# Side-chain replacements in a minibinder against BolA

The target is the DNA-binding transcriptional regulator BolA. The site is a mostly helical surface, bordered by a loop and a strand, where arginines and histidines lie among hydrophobic side chains.

Target sequence: MSVTQEIADRLEEAFAPSELSVVDDSESHRGHGGYREGGESHFNVKIRSAHFKGLNRVARHRAVHGALGPDLIGRIHALALDLDV

Starting minibinder, 93 residues: QSLFEEMHQVIKKDPSVEAELKKKGKAKGYSDEEAQRGVASTVKRLLKIMVKGVNAEARGEIPENLAIIESSPVMLALYQFVRTVVFYYRANQ

Computed backbone of the complex, before any changes:
């Protein structure tokens, strides 16, 4: 299973989002730190979920990282998160 | 409230970070209670280390405390959280 699909699966389970986009953006970082051949090092994630109600920006980021878990987070270099209700 | 303080408030309540820091304290021979009492001060110190590391990375440098950052999956994931927040917040200032 790809890292992209693992991210999507965990976010669907944790947040039941109304919108979810998980995009491997590794190629736009070629030649920069953290890049690796085969991709799956840099991800852009857009998620809209009622679970974010009452959470400030930092808390929303932490909730997403918690849902992915340390093992999966450790396998990627960078996340760019667009989080809202 | 500063970005550092916002992150500190979130991290100090995080069960995975708390459990990891208790585990490290018990590996040094502390009791559950002793390890637990040290968690709050250790979290804040750890956050400072990780912010310093992210800032070094932004300058193209290797973080000084890389051994701490890479000491476990929980520590590495915490670093990734700090990096994500710091880069995102500053890019959107």
């Amino acid at each position: 299973m790809s890292v992209t699909q693992e991210i999507a699966d965990r976010l669907e389970e944790a947040f039941a989002p109304s919108e979810l986009s998980v995009v491997d953006d590794s190629e736009s970082h070629r030649g920069h730190g953290g890049y690796r051949e085969g991709g799956e090092s840099h991800f852009n994630v857009k998620i809209r979920s009622a679970h974010f109600k009452g959470l400030n920006r930092v808390a929303r980021h932490r909730a997403v990282h918690g849902a992915l878990g340390p093992d999966l987070i450790g396998r990627i270099h960078a996340l760019a998160l667009d989080l809202d209700v | 409230q500063s970005l550092f303080e916002e992150m500190h408030q979130v991290i100090k309540k995080d069960p995975s970070v708390e459990a990891e820091l208790k585990k490290k304290g018990k590996a040094k021979g502390y009791s559950d209670e002793e390890a637990q009492r040290g968690v709050a001060s250790t979290v804040k110190r750890l956050l400072k280390i990780m912010v310093k590391g992210v800032n070094a990375e932004a300058r193209g440098e290797i973080p000084e405390n890389l051994a701490i950052i890479e000491s476990s999956p929980v520590m590495l994931a915490l670093y990734q959280f700090v990096r994500t927040v710091v880069f995102y917040y500053r890019a959107n200032q």

The binder's helix 1 and the loop after it face target Val58, Ala59 and Arg62, while its helix 5 covers a strip running from target Arg57 and His61 to Pro70, Ile73 and His77. Each mutant is made from the best design so far, called the parent, and compared with it. All structures and binding effects here are computed, and none has been measured at the bench.

## 1. L78P

L78P gives a predicted loss. Binder Leu78 only grazes target Arg62, yet the mutant has no reliable docked position. Proline lacks the backbone NH that a helix needs, so the likely cause is distortion of helix 5.

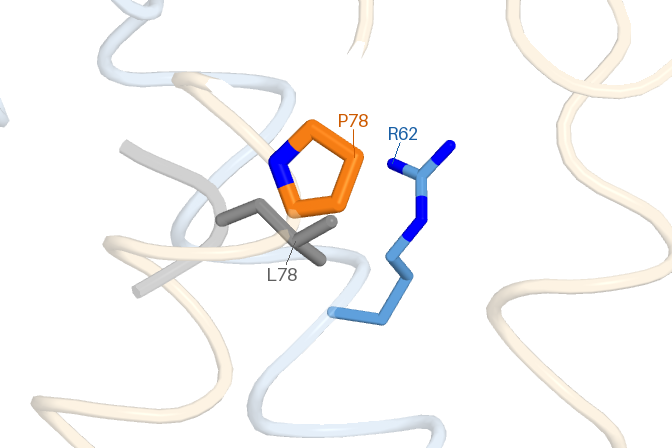
L78P is shown near target Arg62, with the old side chain gray, the new one orange and the target's residues blue. Throughout, dashed lines are the polar contacts of just the one model drawn; the text goes by what most predictions agree on, which may be fewer bonds.

## 2. F81Q and Y88W

With F81Q and Y88W together, predicted binding is weaker. In the parent's helix 5, Phe81 lies against target His61, Arg62 and His65, and Tyr88 meets target His61. The mutant cannot be placed with confidence. Either the loss of one ring or the enlargement of the other could be responsible.

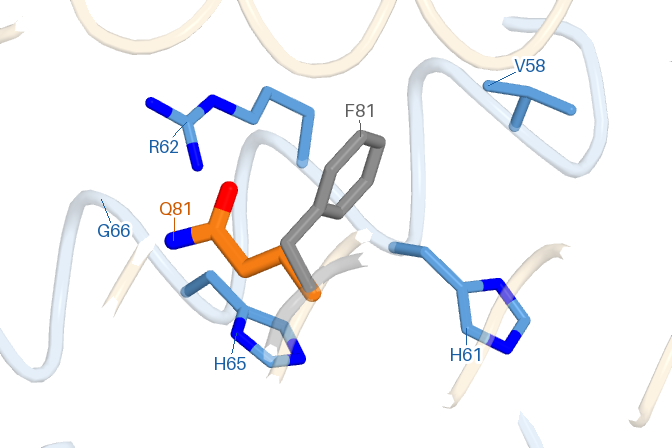
F81Q is laid onto the parent's pose beside target His61, Arg62 and His65.

## 3. V74K and F81I

The pair V74K and F81I is predicted to diminish binding. Binder Val74, which skims target Pro70, becomes long and charged, while binder position 81 trades a flat ring for a branched chain. The resulting pose is uncertain, and the two effects cannot be separated here.

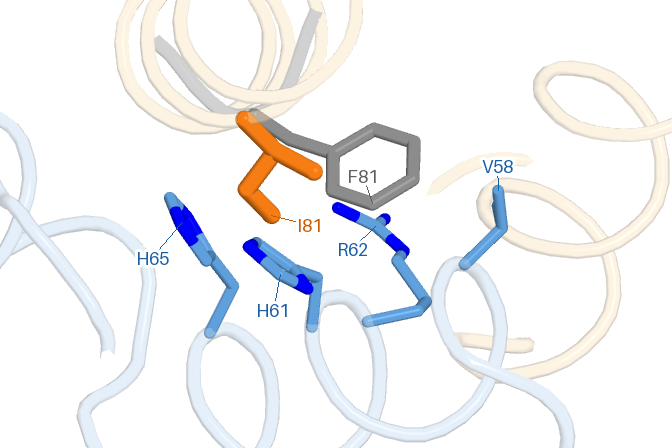
F81I is overlaid on the parent's pose with target Val58, His61, Arg62 and His65.

## 4. S16I

S16I brings a predicted gain and is carried forward. Neither serine nor isoleucine at this helix 2 position holds a steady contact with BolA, although binder Ile11 now settles against target Arg62. The larger hydrophobic side chain may adjust the binder's local packing, but the contacts offer no direct explanation.

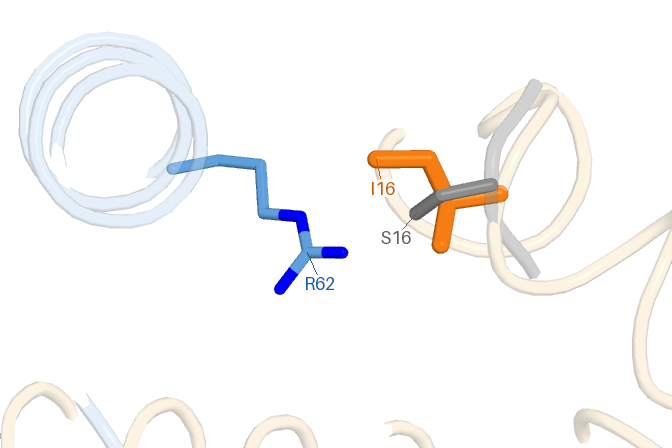
S16I is shown with target Arg62.

## 5. I11Q and E57N

The mutant carrying I11Q and E57N is predicted to bind worse. In binder helix 1, Gln11 only brushes target Arg62, where isoleucine rests against it. In helix 3, Asn57 loses the glutamate's marginal contact with target His77. Binder Arg83 gains a hydrogen bond to that histidine, apparently too little to compensate, and neither replacement can be blamed alone.

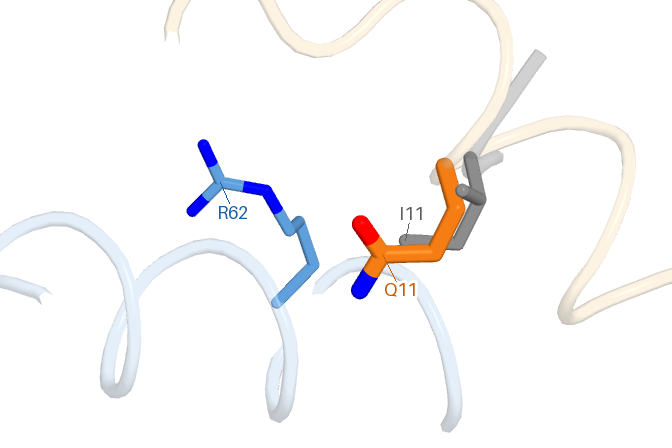
I11Q is shown beside target Arg62.

## 6. F81S

F81S causes a large predicted loss. Serine is much too small to cover target His61, Arg62 and His65 as the binder's phenylalanine does, and no dependable pose emerges. As a single replacement, it points to that ring as an anchor of the interface.

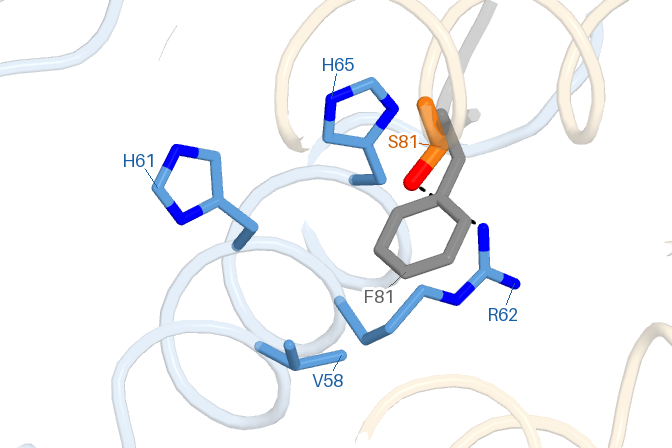
F81S is shown among target Val58, His61, Arg62 and His65.

## 7. Q80K

Q80K is predicted to boost binding greatly, and it joins the parent. Gln80, in binder helix 5, hydrogen-bonds to the backbone of target Ile76 and His77. Lysine instead bonds to the backbone of target Ile73, Gly74 and Ile76, while still lying against Ile73.

A target helix ends here, and such ends expose carbonyl oxygens that suit a positively charged amine, which plausibly explains the gain. Elsewhere, binder Ile16 picks up target Pro70, and binder Ile11 lets go of target Arg62.

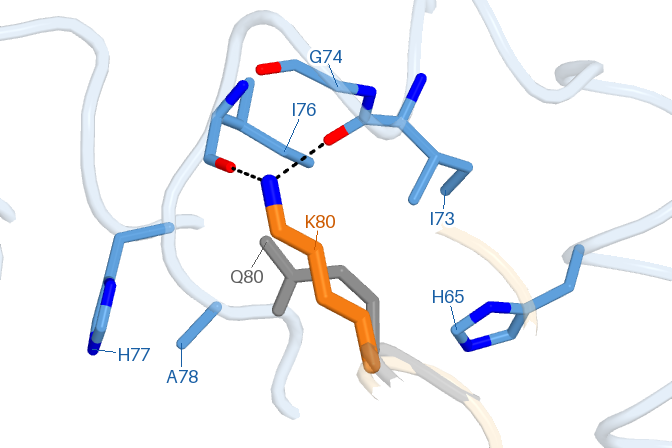
Q80K is shown with target Ile73, Gly74, Ile76 and His77.

## 8. E6W

With E6W, the design is far less likely to bind, by the model. Glu6 in binder helix 1 sits against target Val58, and the tryptophan mutant finds no convincing placement. The indole may be too bulky, and it also removes a negative charge near target Arg57.

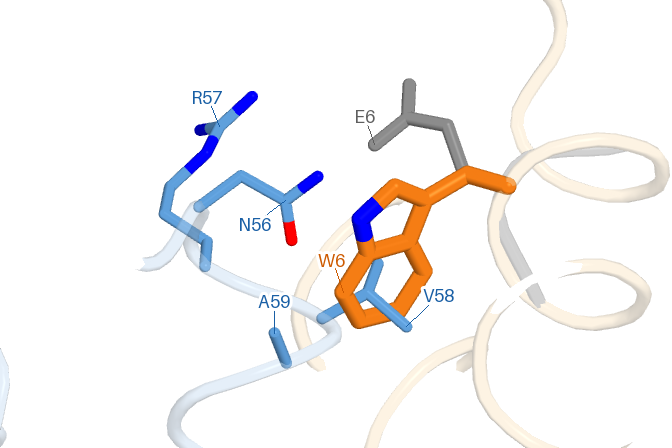
E6W is laid onto the parent's pose near target Asn56, Arg57, Val58 and Ala59.

## 9. D14Q

Predicted binding is much weaker with D14Q. Asp14, in the loop after binder helix 1, forms a salt bridge with target Arg62. Glutamine still touches the arginine but cannot pair with its charge, which suggests that contact alone is not enough here.

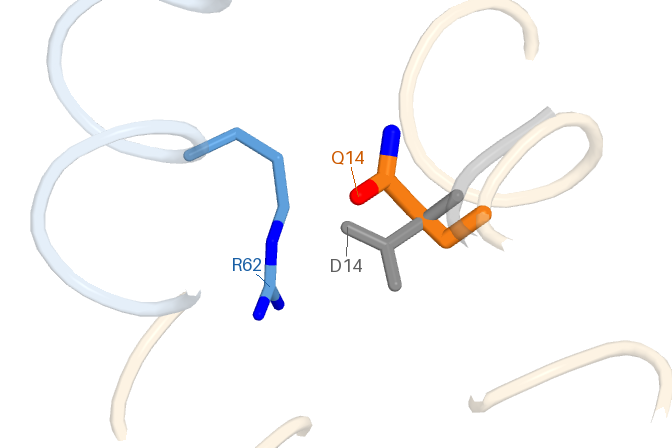
D14Q is shown next to target Arg62.

## 10. P73A and Y88H

Together, P73A and Y88H give a predicted gain, and both are kept. Binder Ala73, like the proline before it, has only glancing contact with target Pro70 and Asp71. Farther along helix 5, Tyr88 meets target Arg57 and His61, whereas the smaller His88 retains only His61. These contacts do not explain the improvement or show which replacement supplies it.

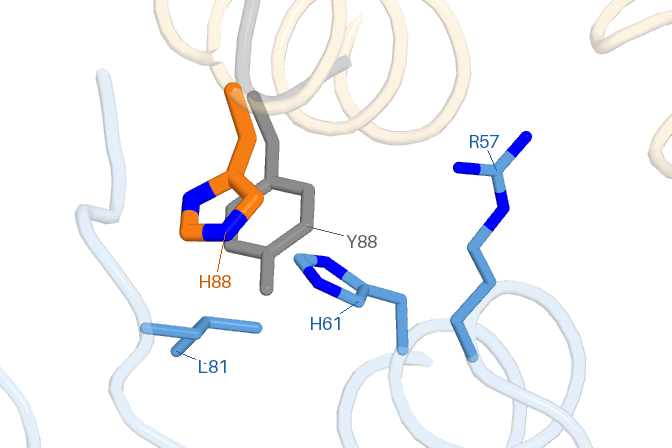
Y88H is shown with target Arg57, His61 and Leu81.

## 11. D14N and F81L

Combining D14N with F81L is predicted to diminish binding sharply. Both look conservative, but asparagine cannot form the salt bridge to target Arg62, and leucine offers no aromatic face to target His61 and His65. The complex is not modelled with confidence, and each replacement may contribute.

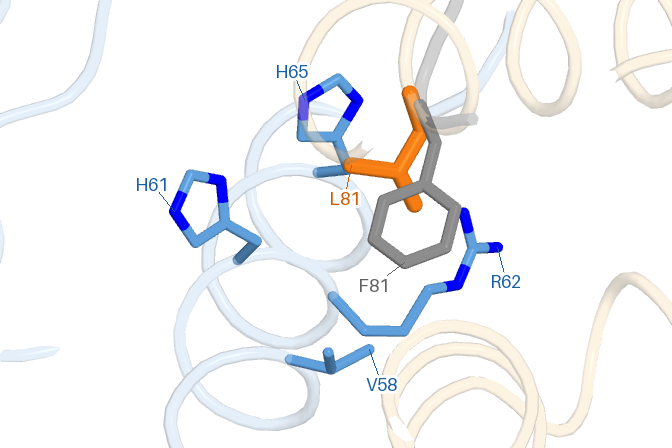
F81L is superimposed on the parent's pose by target His61, Arg62 and His65.

## 12. F81I

F81I on its own produces a large predicted loss. Binder Ile81 reaches target His65 but no longer His61 or Arg62. The effect spreads: binder Val74 loses target Pro70, and binder Lys80 loses its hydrogen bond to target Gly74, though binder Met7 gains contact with target Val58. Hydrophobicity seems insufficient without the ring's shape and reach.

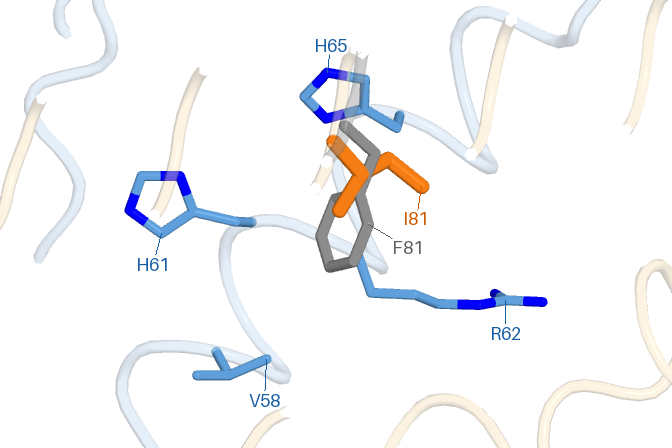
F81I is shown with target Val58, His61, Arg62 and His65.

## 13. V10K

The V10K mutant is predicted to bind far worse. Val10 in binder helix 1 nestles among target Val58, Ala59 and Arg62, and with lysine there the docking becomes unreliable. A long cationic side chain probably both crowds this spot and repels the arginine.

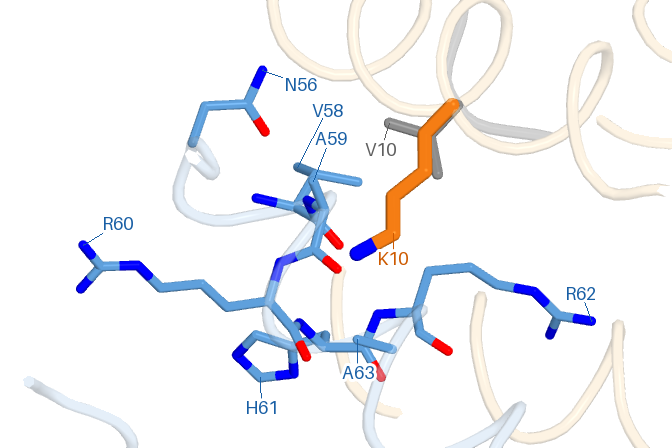
V10K is laid onto the parent's pose near target Val58, Ala59 and Arg62.

## 14. A73P

A73P leaves predicted binding essentially unchanged, so the parent keeps Ala73. Either binder residue just skirts target Pro70 and Asp71, and a renewed contact between binder Ile11 and target Arg62 brings no clear benefit. Because this reversal retains His88, it suggests that Y88H supplies most of the predicted gain in mutant 10.

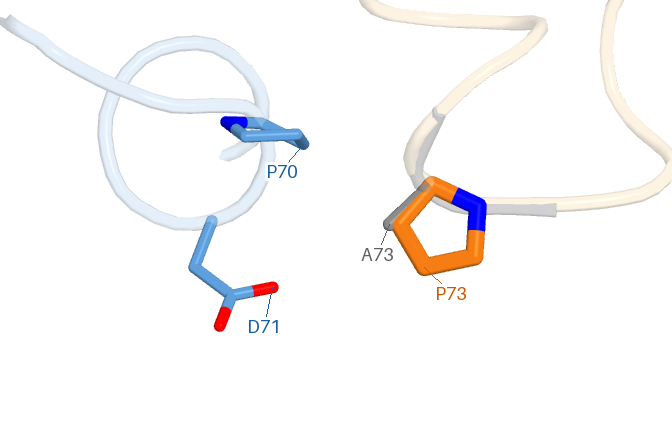
A73P is shown beside target Pro70 and Asp71.

## 15. E6Y

E6Y leads to a large predicted loss. In this parent, binder Glu6 forms a salt bridge with target Arg57 as well as touching Val58, while the tyrosine mutant has no trustworthy pose. Like tryptophan, tyrosine adds bulk and removes charge, so either change could be the cause.

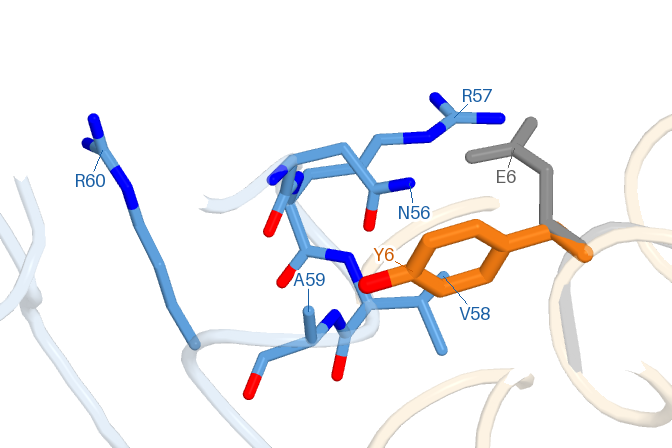
E6Y is overlaid on the parent's pose near target Arg57 and Val58.

## 16. H88N and Y89R

With H88N and Y89R, predicted binding is far weaker. Binder His88 and Tyr89 both lean on target His61, and the tyrosine also hydrogen-bonds to it and contacts target Arg57. In the mutant, Asn88 hardly reaches His61 and Arg89 makes no lasting contact, perhaps because Arg57 repels it. This end of helix 5 loses most of its modelled grip, but each replacement's share is unknown.

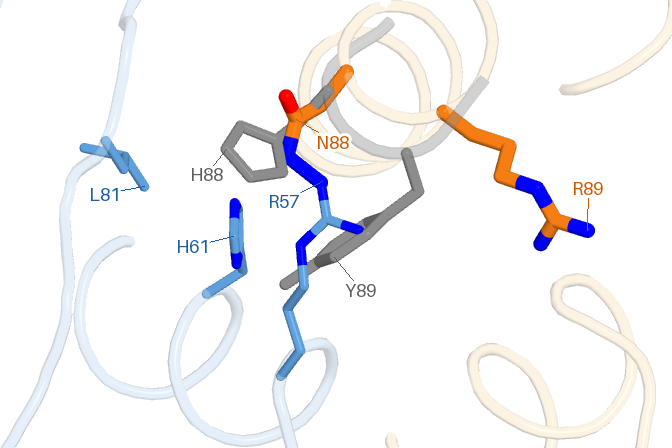
H88N and Y89R are shown with target Arg57, His61 and Leu81.

## 17. K80Y

By the model, K80Y makes binding much less likely. Binder Tyr80 rests against target Ile73 and Gly74 but makes none of lysine's hydrogen bonds to the target backbone. Binder Ile11 regains target Arg62 without offsetting the loss. This helix end appears to need a well-placed donor more than a covering ring.

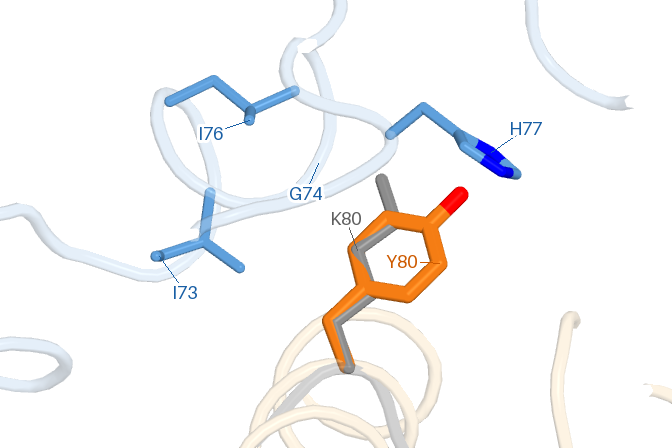
K80Y is shown with target Ile73, Gly74, Ile76 and His77.

## The best design and what BolA wants

The best design is mutant 10, which carries S16I, P73A, Q80K and Y88H. Its predicted binding is far stronger than that of the start, and its interface is modelled with confidence.

Final sequence: QSLFEEMHQVIKKDPIVEAELKKKGKAKGYSDEEAQRGVASTVKRLLKIMVKGVNAEARGEIPENLAIIESSAVMLALYKFVRTVVFHYRANQ

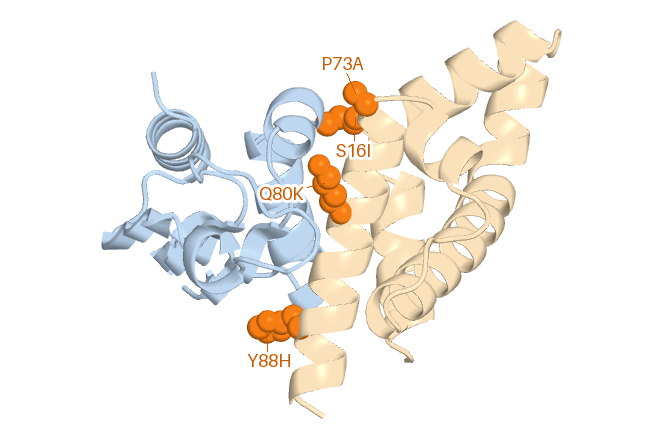
The final complex is shown with BolA pale blue, the binder pale orange and the side chains that differ from the start as orange spheres.

On binder helix 5, the predictions favor phenylalanine at 81 to span target His61, Arg62 and His65, and lysine at 80 to bond with the backbone of target Ile73, Gly74 and Ile76. They also favor the rings of binder His88 and Tyr89 around target His61.

In and just after binder helix 1, they favor the acidic Glu6 and Asp14 opposite target Arg57 and Arg62, with the compact, hydrophobic binder Val10 between them. At binder position 16, which ends up against target Pro70, isoleucine is preferred to serine, while binder position 73 accepts alanine or proline.

The predictions argue against proline at binder position 78, smaller nonaromatic residues at 81, bulky aromatics at 6 or 80, and a neutral amide at 14. The value of positive charge depends on where it sits: lysine is favored facing the target's exposed backbone and disfavored at binder position 10, beside target Arg62.